# Fitting a minibinder to the arginine repressor

This site on the arginine repressor mixes nonpolar side chains with charges of both signs. A binder has to cover the oily surface while leaving nearby charged groups with either water or a suitable partner.

Target sequence: MKNERQEKILEMVSKYTIETQEELISLLSRLGYEVTQATVSRDIRDLKLSKIMTPRGTYKYVLPKNHEGSNVRFKSALSESITKIDYAMNQIVIKTFPGMAQAIAAAIDSIEDPNVLGCVAGDDAIIVVTRDEESAKAVSSDIRRLIREMN

Starting minibinder, 91 residues: DDDDERRESRRQRRFLFRIVSSAFARLRYRFRDFNNQSKEEMERFRRYLRVVKDLILILIEMDDDDEEVERLKRQYRVVEEMDEKLKKRNQ

Here is the predicted structure of the unmutated complex.
């Protein structure tokens, strides 16, 4: 199983053009991870990241071509499509870009949180029904945290 | 194991295809009316374009059908052209 730091490395390589280990270390440090070059070098090998040549003649890191890499990019794209999260009583309202609500609702359902009774998705809005107000507060906080961690 | 992975992959591909098709149509419609927008609205719309491009790339990687892949590549280029036109409107 990949750890949280390694999952973040996969996300950053997918979002940014990272040409050197120093760039990756710098990005991880700004995110609060204390990493050495040896740690990052081992992570690159464990994750089997590849290098491809850029138009400038340097190499950049790219995701391995597998299902895990696709899932990371998919979740990242979903998180970027959320524009607002709020709650009232036992309901959470999530706003999204047009056409993205059903994808996000499916992702919420896949968590199988016992405090989530269900959700309904329109075109750009999702209503999540929770057991009670405390559940709505906790679940909305969890969703906000997940979004920050993916970005 | 292998059968479960293939079944899940096909289901994910069909779901993603529906999402991309719907979002692409909405993007095209909104781009037609996208005029005189604030800097914040422009950046938000460009983020939306990026999300859709990323999803199209994932779908291309999942699909084995050459005809569908070529269709998806055309959609990707249309979204890229929208982004380029938005950049030039700000100049």
């Amino acid at each position: 199983m990949k750890n949280e730091r390694q999952e973040k490395i996969l996300e950053m390589v997918s979002k940014y053009t990272i040409e050197t280990q120093e760039e990756l270390i710098s990005l991880l440090s700004r995110l609060g991870y204390e990493v050495t070059q040896a740690t990052v070098s081992r992570d690159i090998r464990d994750l089997k990241l590849s290098k491809i040549m850029t138009p400038r003649g340097t190499y950049k890191y790219v995701l391995p071509k597998n299902h895990e890499g696709s899932n990371v990019r998919f979740k990242s794209a979903l998180s970027e499509s959320i524009t607002k999260i709020d709650y009232a009583m036992n309901q959470i309202v999530i706003k999204t870009f047009p056409g993205m609500a059903q994808a996000i609702a499916a992702a919420i359902d896949s968590i199988e949180d016992p405090n989530v009774l269900g959700c309904v998705a329109g075109d750009d809005a999702i209503i999540v029904v929770t057991r009670d107000e405390e559940s709505a507060k906790a679940v909305s906080s969890d969703i906000r945290r997940l979004i920050r961690e993916m970005n | 194991d292998d059968d479960d992975e293939r079944r899940e992959s096909r289901r994910q591909r069909r779901f993603l295809f529906r999402i991309v098709s719907s979002a692409f149509a909405r993007l095209r419609y909104r781009f037609r009316d996208f005029n005189n927008q604030s800097k914040e609205e422009m950046e938000r719309f460009r983020r939306y374009l990026r999300v859709v491009k990323d999803l199209i790339l994932i779908l291309i990687e999942m699909d084995d059908d050459d005809e569908e892949v070529e269709r998806l590549k055309r959609q990707y280029r249309v979204v890229e052209e929208m982004d380029e036109k938005l950049k030039k409107r700000n100049q």

Every structure and binding outcome here is predicted, and none has been measured. Each candidate mutates the binder and is compared with the reference, the best design so far. Mutations carry forward only when a candidate becomes the reference.

## Helices 1 and 2 against the target

Would D54E/I58L make the predicted complex more or less stable? More stable, and this candidate becomes the reference. Binder Asp54 sits near the like charge of target Glu80, whereas the longer Glu54 forms a salt bridge with target Arg73. Binder Leu58 keeps isoleucine's contacts with target Arg73 and Phe74 and adds Ser70. Either mutation could be responsible.

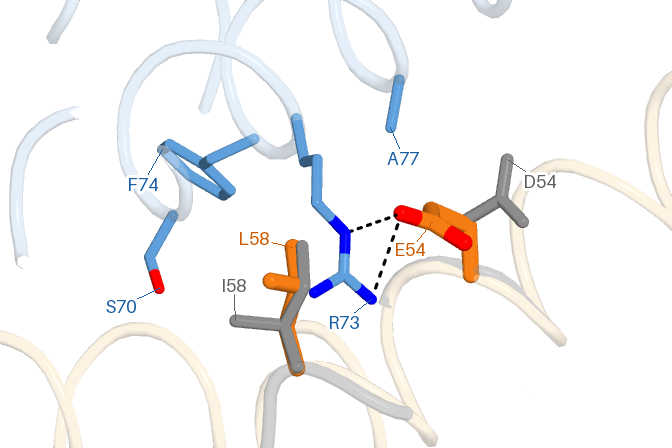
D54E/I58L, with the old binder overlaid on the new pose, old side chains gray, new ones orange, and target Ser70, Arg73, Phe74 and Ala77 blue. The close-ups each come from a single predicted structure, whose polar contacts are dashed; only those that persist from model to model count as bonds in the text.

True or false: S22Y/L57I weakens predicted binding. True, and greatly. Binder Ser22 only grazes target Gly99, while tyrosine covers Pro98 and Gly99 and hydrogen-bonds to Asp123. However, binder Arg26 stops resting against target Pro98 and Asp123, so the ring may displace a useful neighbor. Binder residue 57 remains marginal.

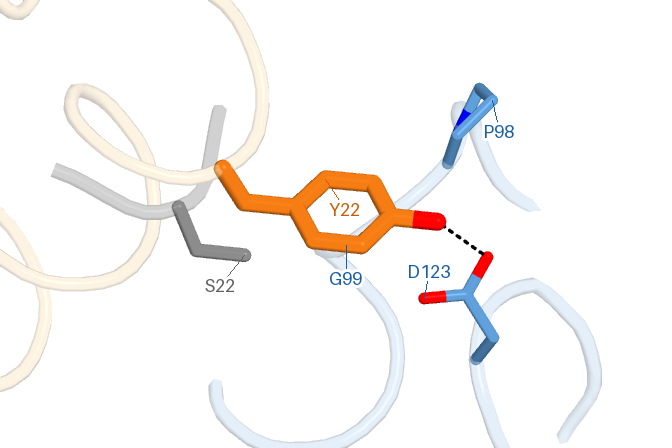
S22Y beside target Pro98, Gly99 and Asp123.

What is the net effect of R30V/V51S on modelled binding? A large loss. Valine scarcely reaches target Pro98, which binder Arg30 leans on, and serine largely gives up binder Val51's contact with target Ala77 and Glu80. The pose shifts, and either loss of packing could be the cause.

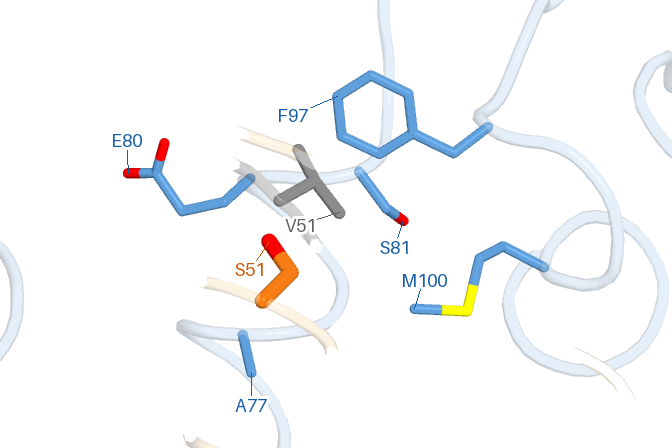
V51S with target Ala77, Glu80, Ser81, Phe97 and Met100.

Does A23S/L58Q weaken the predicted interaction? Yes, severely. Binder Leu58 spans target Ser70, Arg73 and Phe74, but glutamine retains only Phe74, and its polar amide probably suits that ring poorly. Binder residue 23 makes little contact in either form, though it may contribute.

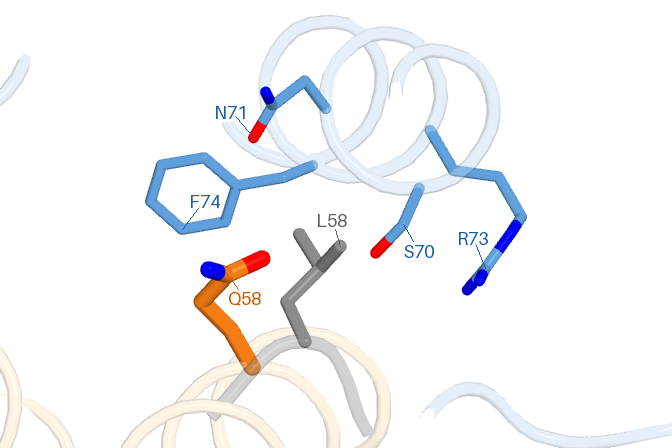
L58Q with target Ser70, Asn71, Arg73 and Phe74.

With E54L/D66S, is the modelled complex more or less stable? Far less stable. Leucine cannot replace binder Glu54's salt bridge to target Arg73 and merely brushes Glu80. Binder residue 66 has no steady contact either way, making the lost charge pair the likelier explanation.

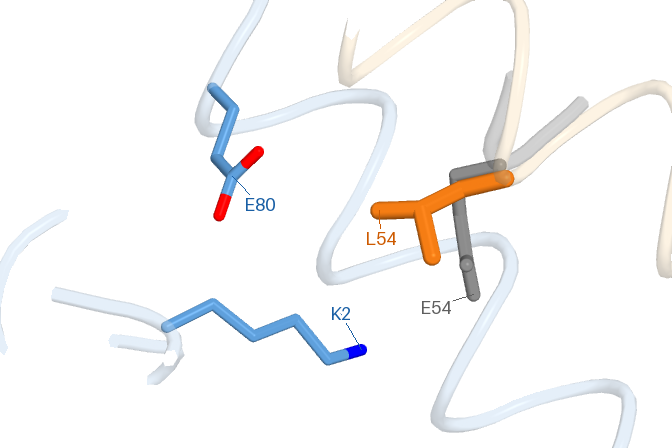
E54L, with the old binder overlaid on the new pose, and target Lys2 and Glu80.

True or false: S22R/V69I lowers predicted affinity. False; it hardly moves, and the reference stands. Unlike serine, binder Arg22 settles against target Gly99 and pairs with Asp123, while binder residue 69 stays off the target. The new salt bridge may only repay the cost of drawing its charges out of water.

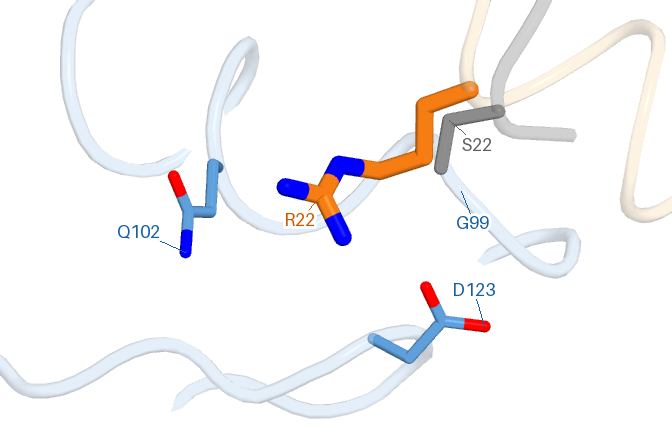
S22R near target Gly99, Gln102 and Asp123.

What does L55V/V69W do to computed binding overall? It causes a large loss. Binder Leu55 nestles among target Phe74, Ala77 and Met100, none of which the shorter valine holds. Binder residue 69, previously out of contact, reaches target Lys51 and Tyr59 as tryptophan, but this apparently cannot compensate for uncovering the nonpolar patch.

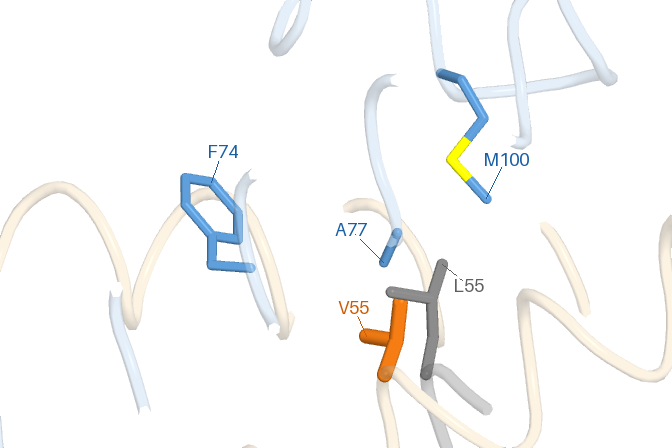
L55V with target Phe74, Ala77 and Met100.

Is L16E/D63A expected to weaken the interaction? No, it is essentially unaffected. Binder Glu16 lies against target Phe74 as leucine does, presumably through its methylene groups, and binder loop residue 63 makes no lasting contact. The pose shifts, with compensating exchanges: binder Ala23, for example, replaces Ile19 against target Met100.

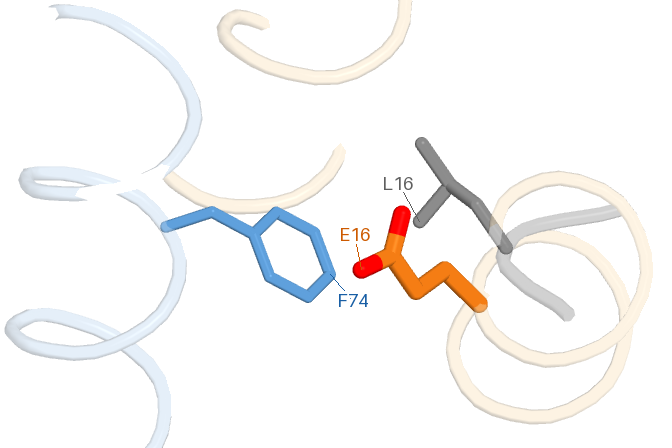
L16E beside target Phe74.

## The middle of helix 2

Would L58F/D66Y raise or lower the complex's predicted stability? Lower it. Binder Phe58 keeps leucine's contacts with target Ser70 and Phe74 but loses Arg73, and binder Leu55 leaves target Ala77. Binder residue 66 still makes no steady contact, which suggests that the rigid ring at 58 fits awkwardly.

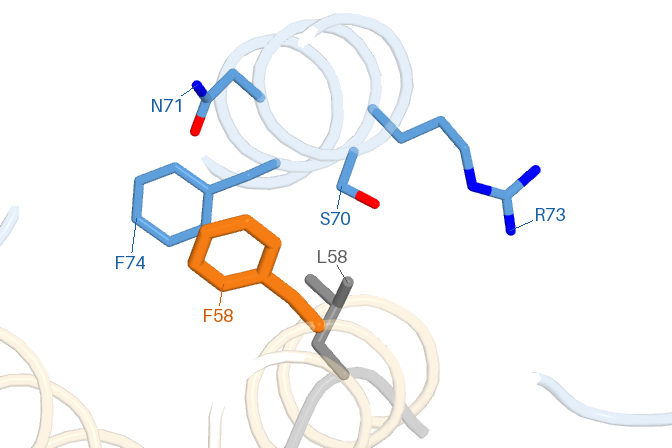
L58F with target Ser70, Asn71, Arg73 and Phe74.

True or false: D2N/V51A gives a weaker binder in the prediction. True. Binder Ala51 only skims target Ala77 and Glu80, where valine sits snugly, and the pose moves. Binder residue 2 is outside the interface, so the loss of valine's bulk is the more plausible cause.

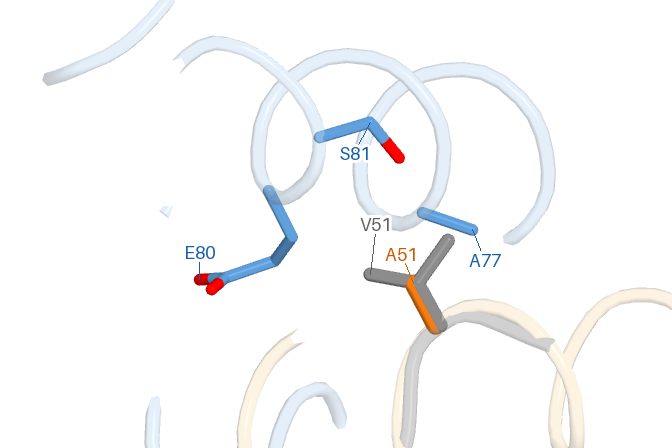
V51A, with the old binder overlaid on the new pose, and target Ala77, Glu80 and Ser81.

What net change in binding is predicted for R6L/V51Q? A large loss. Binder Gln51 keeps valine's contact with target Glu80 but loses Ala77, and the pose shifts again. Binder residue 6 stays clear of the target. Taken with serine and alanine, this suggests that valine's compact, branched shape helps seat helix 2.

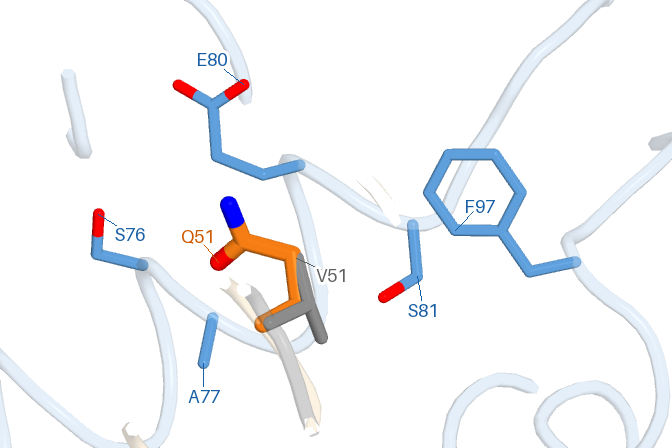
V51Q, with the old binder overlaid on the new pose, and target Ser76, Ala77, Glu80, Ser81 and Phe97.

## Around target Phe97 and Gly99

Does S22R/Y29E weaken the modelled interaction? No, it tightens, and this candidate becomes the reference. Binder Arg22 meets target Gly99 more fully than serine does, this time without a salt bridge. Binder residue 29 has no steady contact before or after, and binder Phe15 loses target Ala103. These contacts do not explain the gain, and since S22R/V69I is neutral, arginine alone cannot be credited.

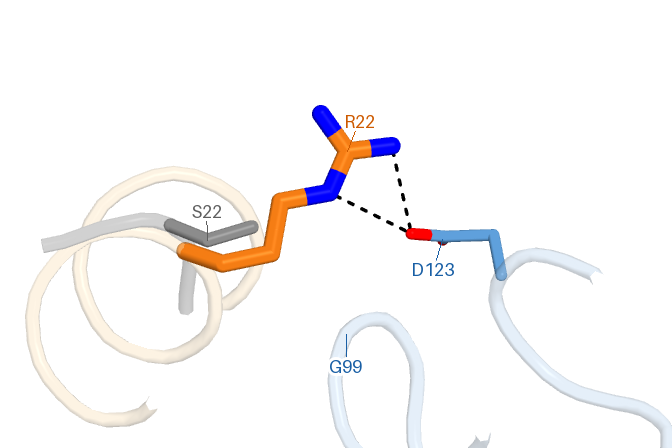
S22R with target Gly99 and Asp123.

If R44L/K73V enters the binder, is the computed complex more or less stable? About equally stable, so the reference stays. Leucine takes over binder Arg44's contact with target Phe97, and valine takes over binder Lys73's contact with target Tyr59. These rings seem to need a hydrocarbon neighbor more than a positive charge.

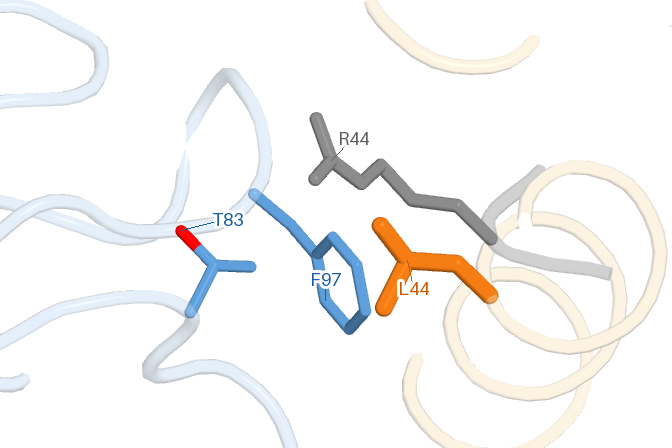
R44L near target Thr83 and Phe97.

## Around target Met100, Phe74 and Arg73

True or false: V52T/M62L reduces expected affinity. True. Binder Val52 has no steady target contact, threonine only grazes target Met100, and binder residue 62 stays uninvolved. Binder Ile19 loses target Met100 as binder Ala23 gains it. The contacts offer no clear explanation.

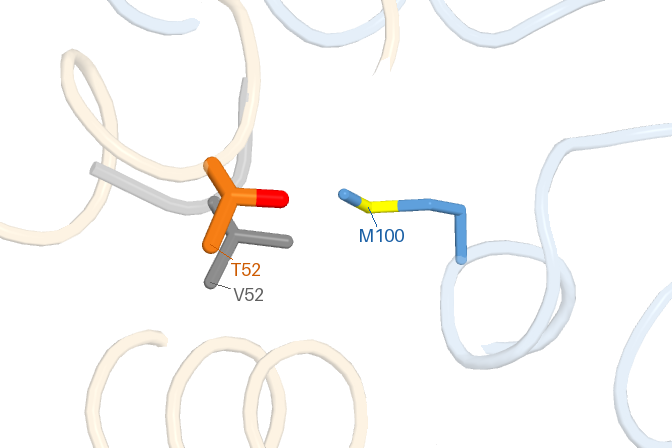
V52T beside target Met100.

What is the net result of L57I/L58F for predicted binding? A loss. Binder residue 57 remains peripheral. Once again, binder Phe58 gives up leucine's contact with target Arg73, and binder Leu55 parts from target Ala77. The repetition supports a poor fit for phenylalanine, although neither candidate isolates it.

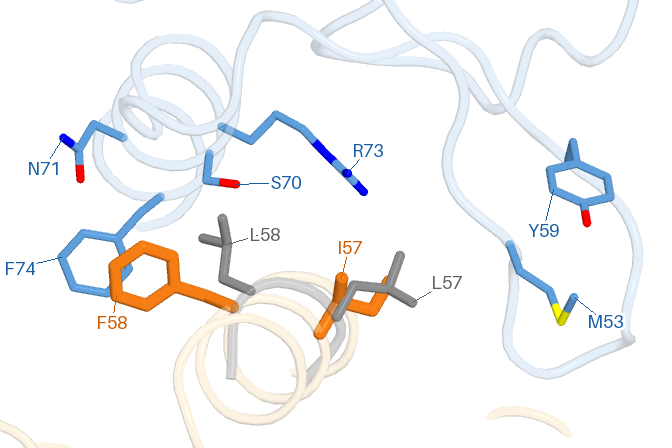
L57I/L58F with target Met53, Tyr59, Ser70, Arg73 and Phe74.

Does F15L/E61D weaken the computed interaction? Yes. Binder Phe15 lies against target Phe74 and Ala106, whereas leucine holds neither, and the pose shifts. Binder Asp61 preserves glutamate's salt bridge to target Arg73. The missing ring is the likelier cause, though the shorter acid may also pull on the pose.

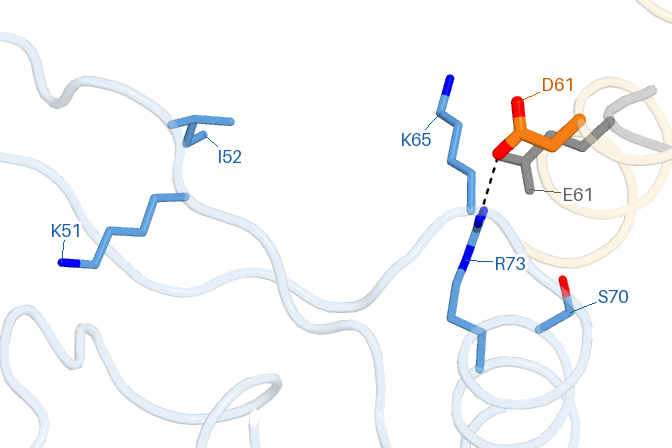
E61D with target Lys51, Ile52, Lys65, Ser70 and Arg73.

Would E54D/L58D leave the predicted complex more or less stable? Less stable. Binder Asp54 touches target Arg73 without glutamate's salt bridge. Binder Asp58 takes up that bridge, but loses leucine's contact with target Ser70 and places a charge against Phe74, probably at a cost in hydration.

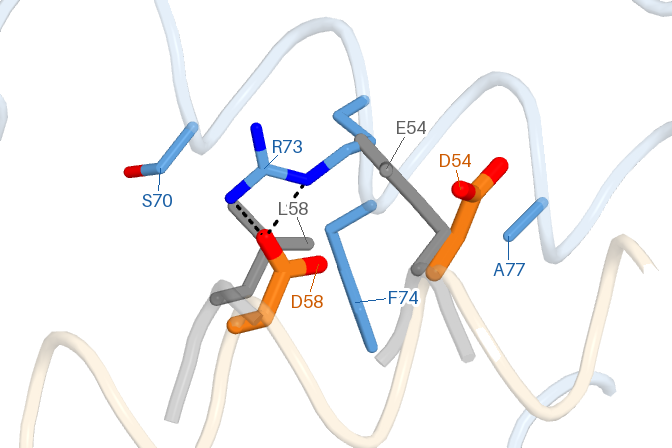
E54D/L58D with target Ser70, Arg73, Phe74 and Ala77.

True or false: E54R/Y76F is predicted to weaken binding. True. Binder Arg54 trades glutamate's bridge to target Arg73 for one to Glu80, hydrogen-bonds to Ser76 and touches Ala77. Binder Phe76 loses tyrosine's contact with target Met53. Either loss might outweigh the new interactions.

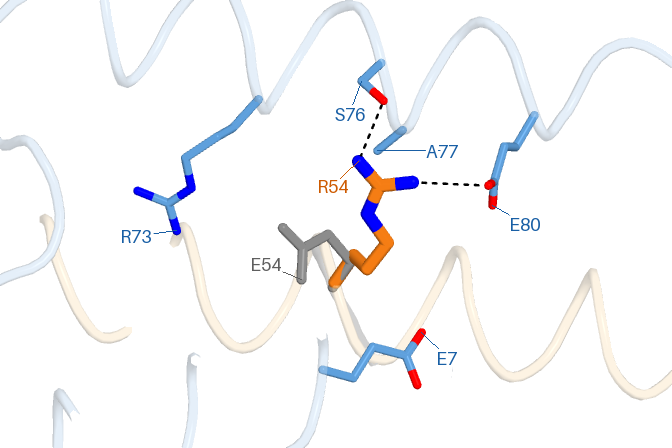
E54R, with the old binder overlaid on the new pose, and target Arg73, Ser76, Ala77 and Glu80.

## The whole interface

The best design carries S22R/Y29E/D54E/I58L and is predicted to bind far better than the starting design.

Final sequence: DDDDERRESRRQRRFLFRIVSRAFARLRERFRDFNNQSKEEMERFRRYLRVVKELILLLIEMDDDDEEVERLKRQYRVVEEMDEKLKKRNQ

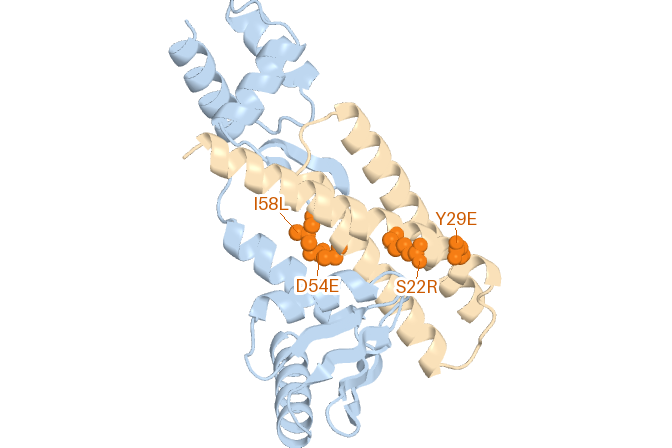
The final complex, with the target pale blue, the binder pale orange and side chains that differ from the start as orange spheres.

The predictions favor nonpolar cover for the patch around target Phe74 and Met100, supplied by binder Phe15, Ile19, Leu55 and Leu58, with a compact Val51 alongside. They also favor acids facing target Arg73, as binder Glu54 and Glu61 provide. At the other edge, binder Arg26 pairs with target Asp123 and binder Tyr48 hydrogen-bonds to the backbone of target Pro98, though neither is tested by mutation. Binder Arg22 and Glu29 are favored as a pair, while binder positions 16, 44 and 73 tolerate the replacements tried.

Because the mutations come in pairs, advice on single positions is an inference. In the binder, the predictions discourage smaller side chains at 15 or 55, a smaller or polar one at 51, a polar or aromatic one at 58, tyrosine at 22, and giving up glutamate at 54. Above all, they favor keeping the nonpolar patch snugly covered and target Arg73 paired over adding contacts at the rim.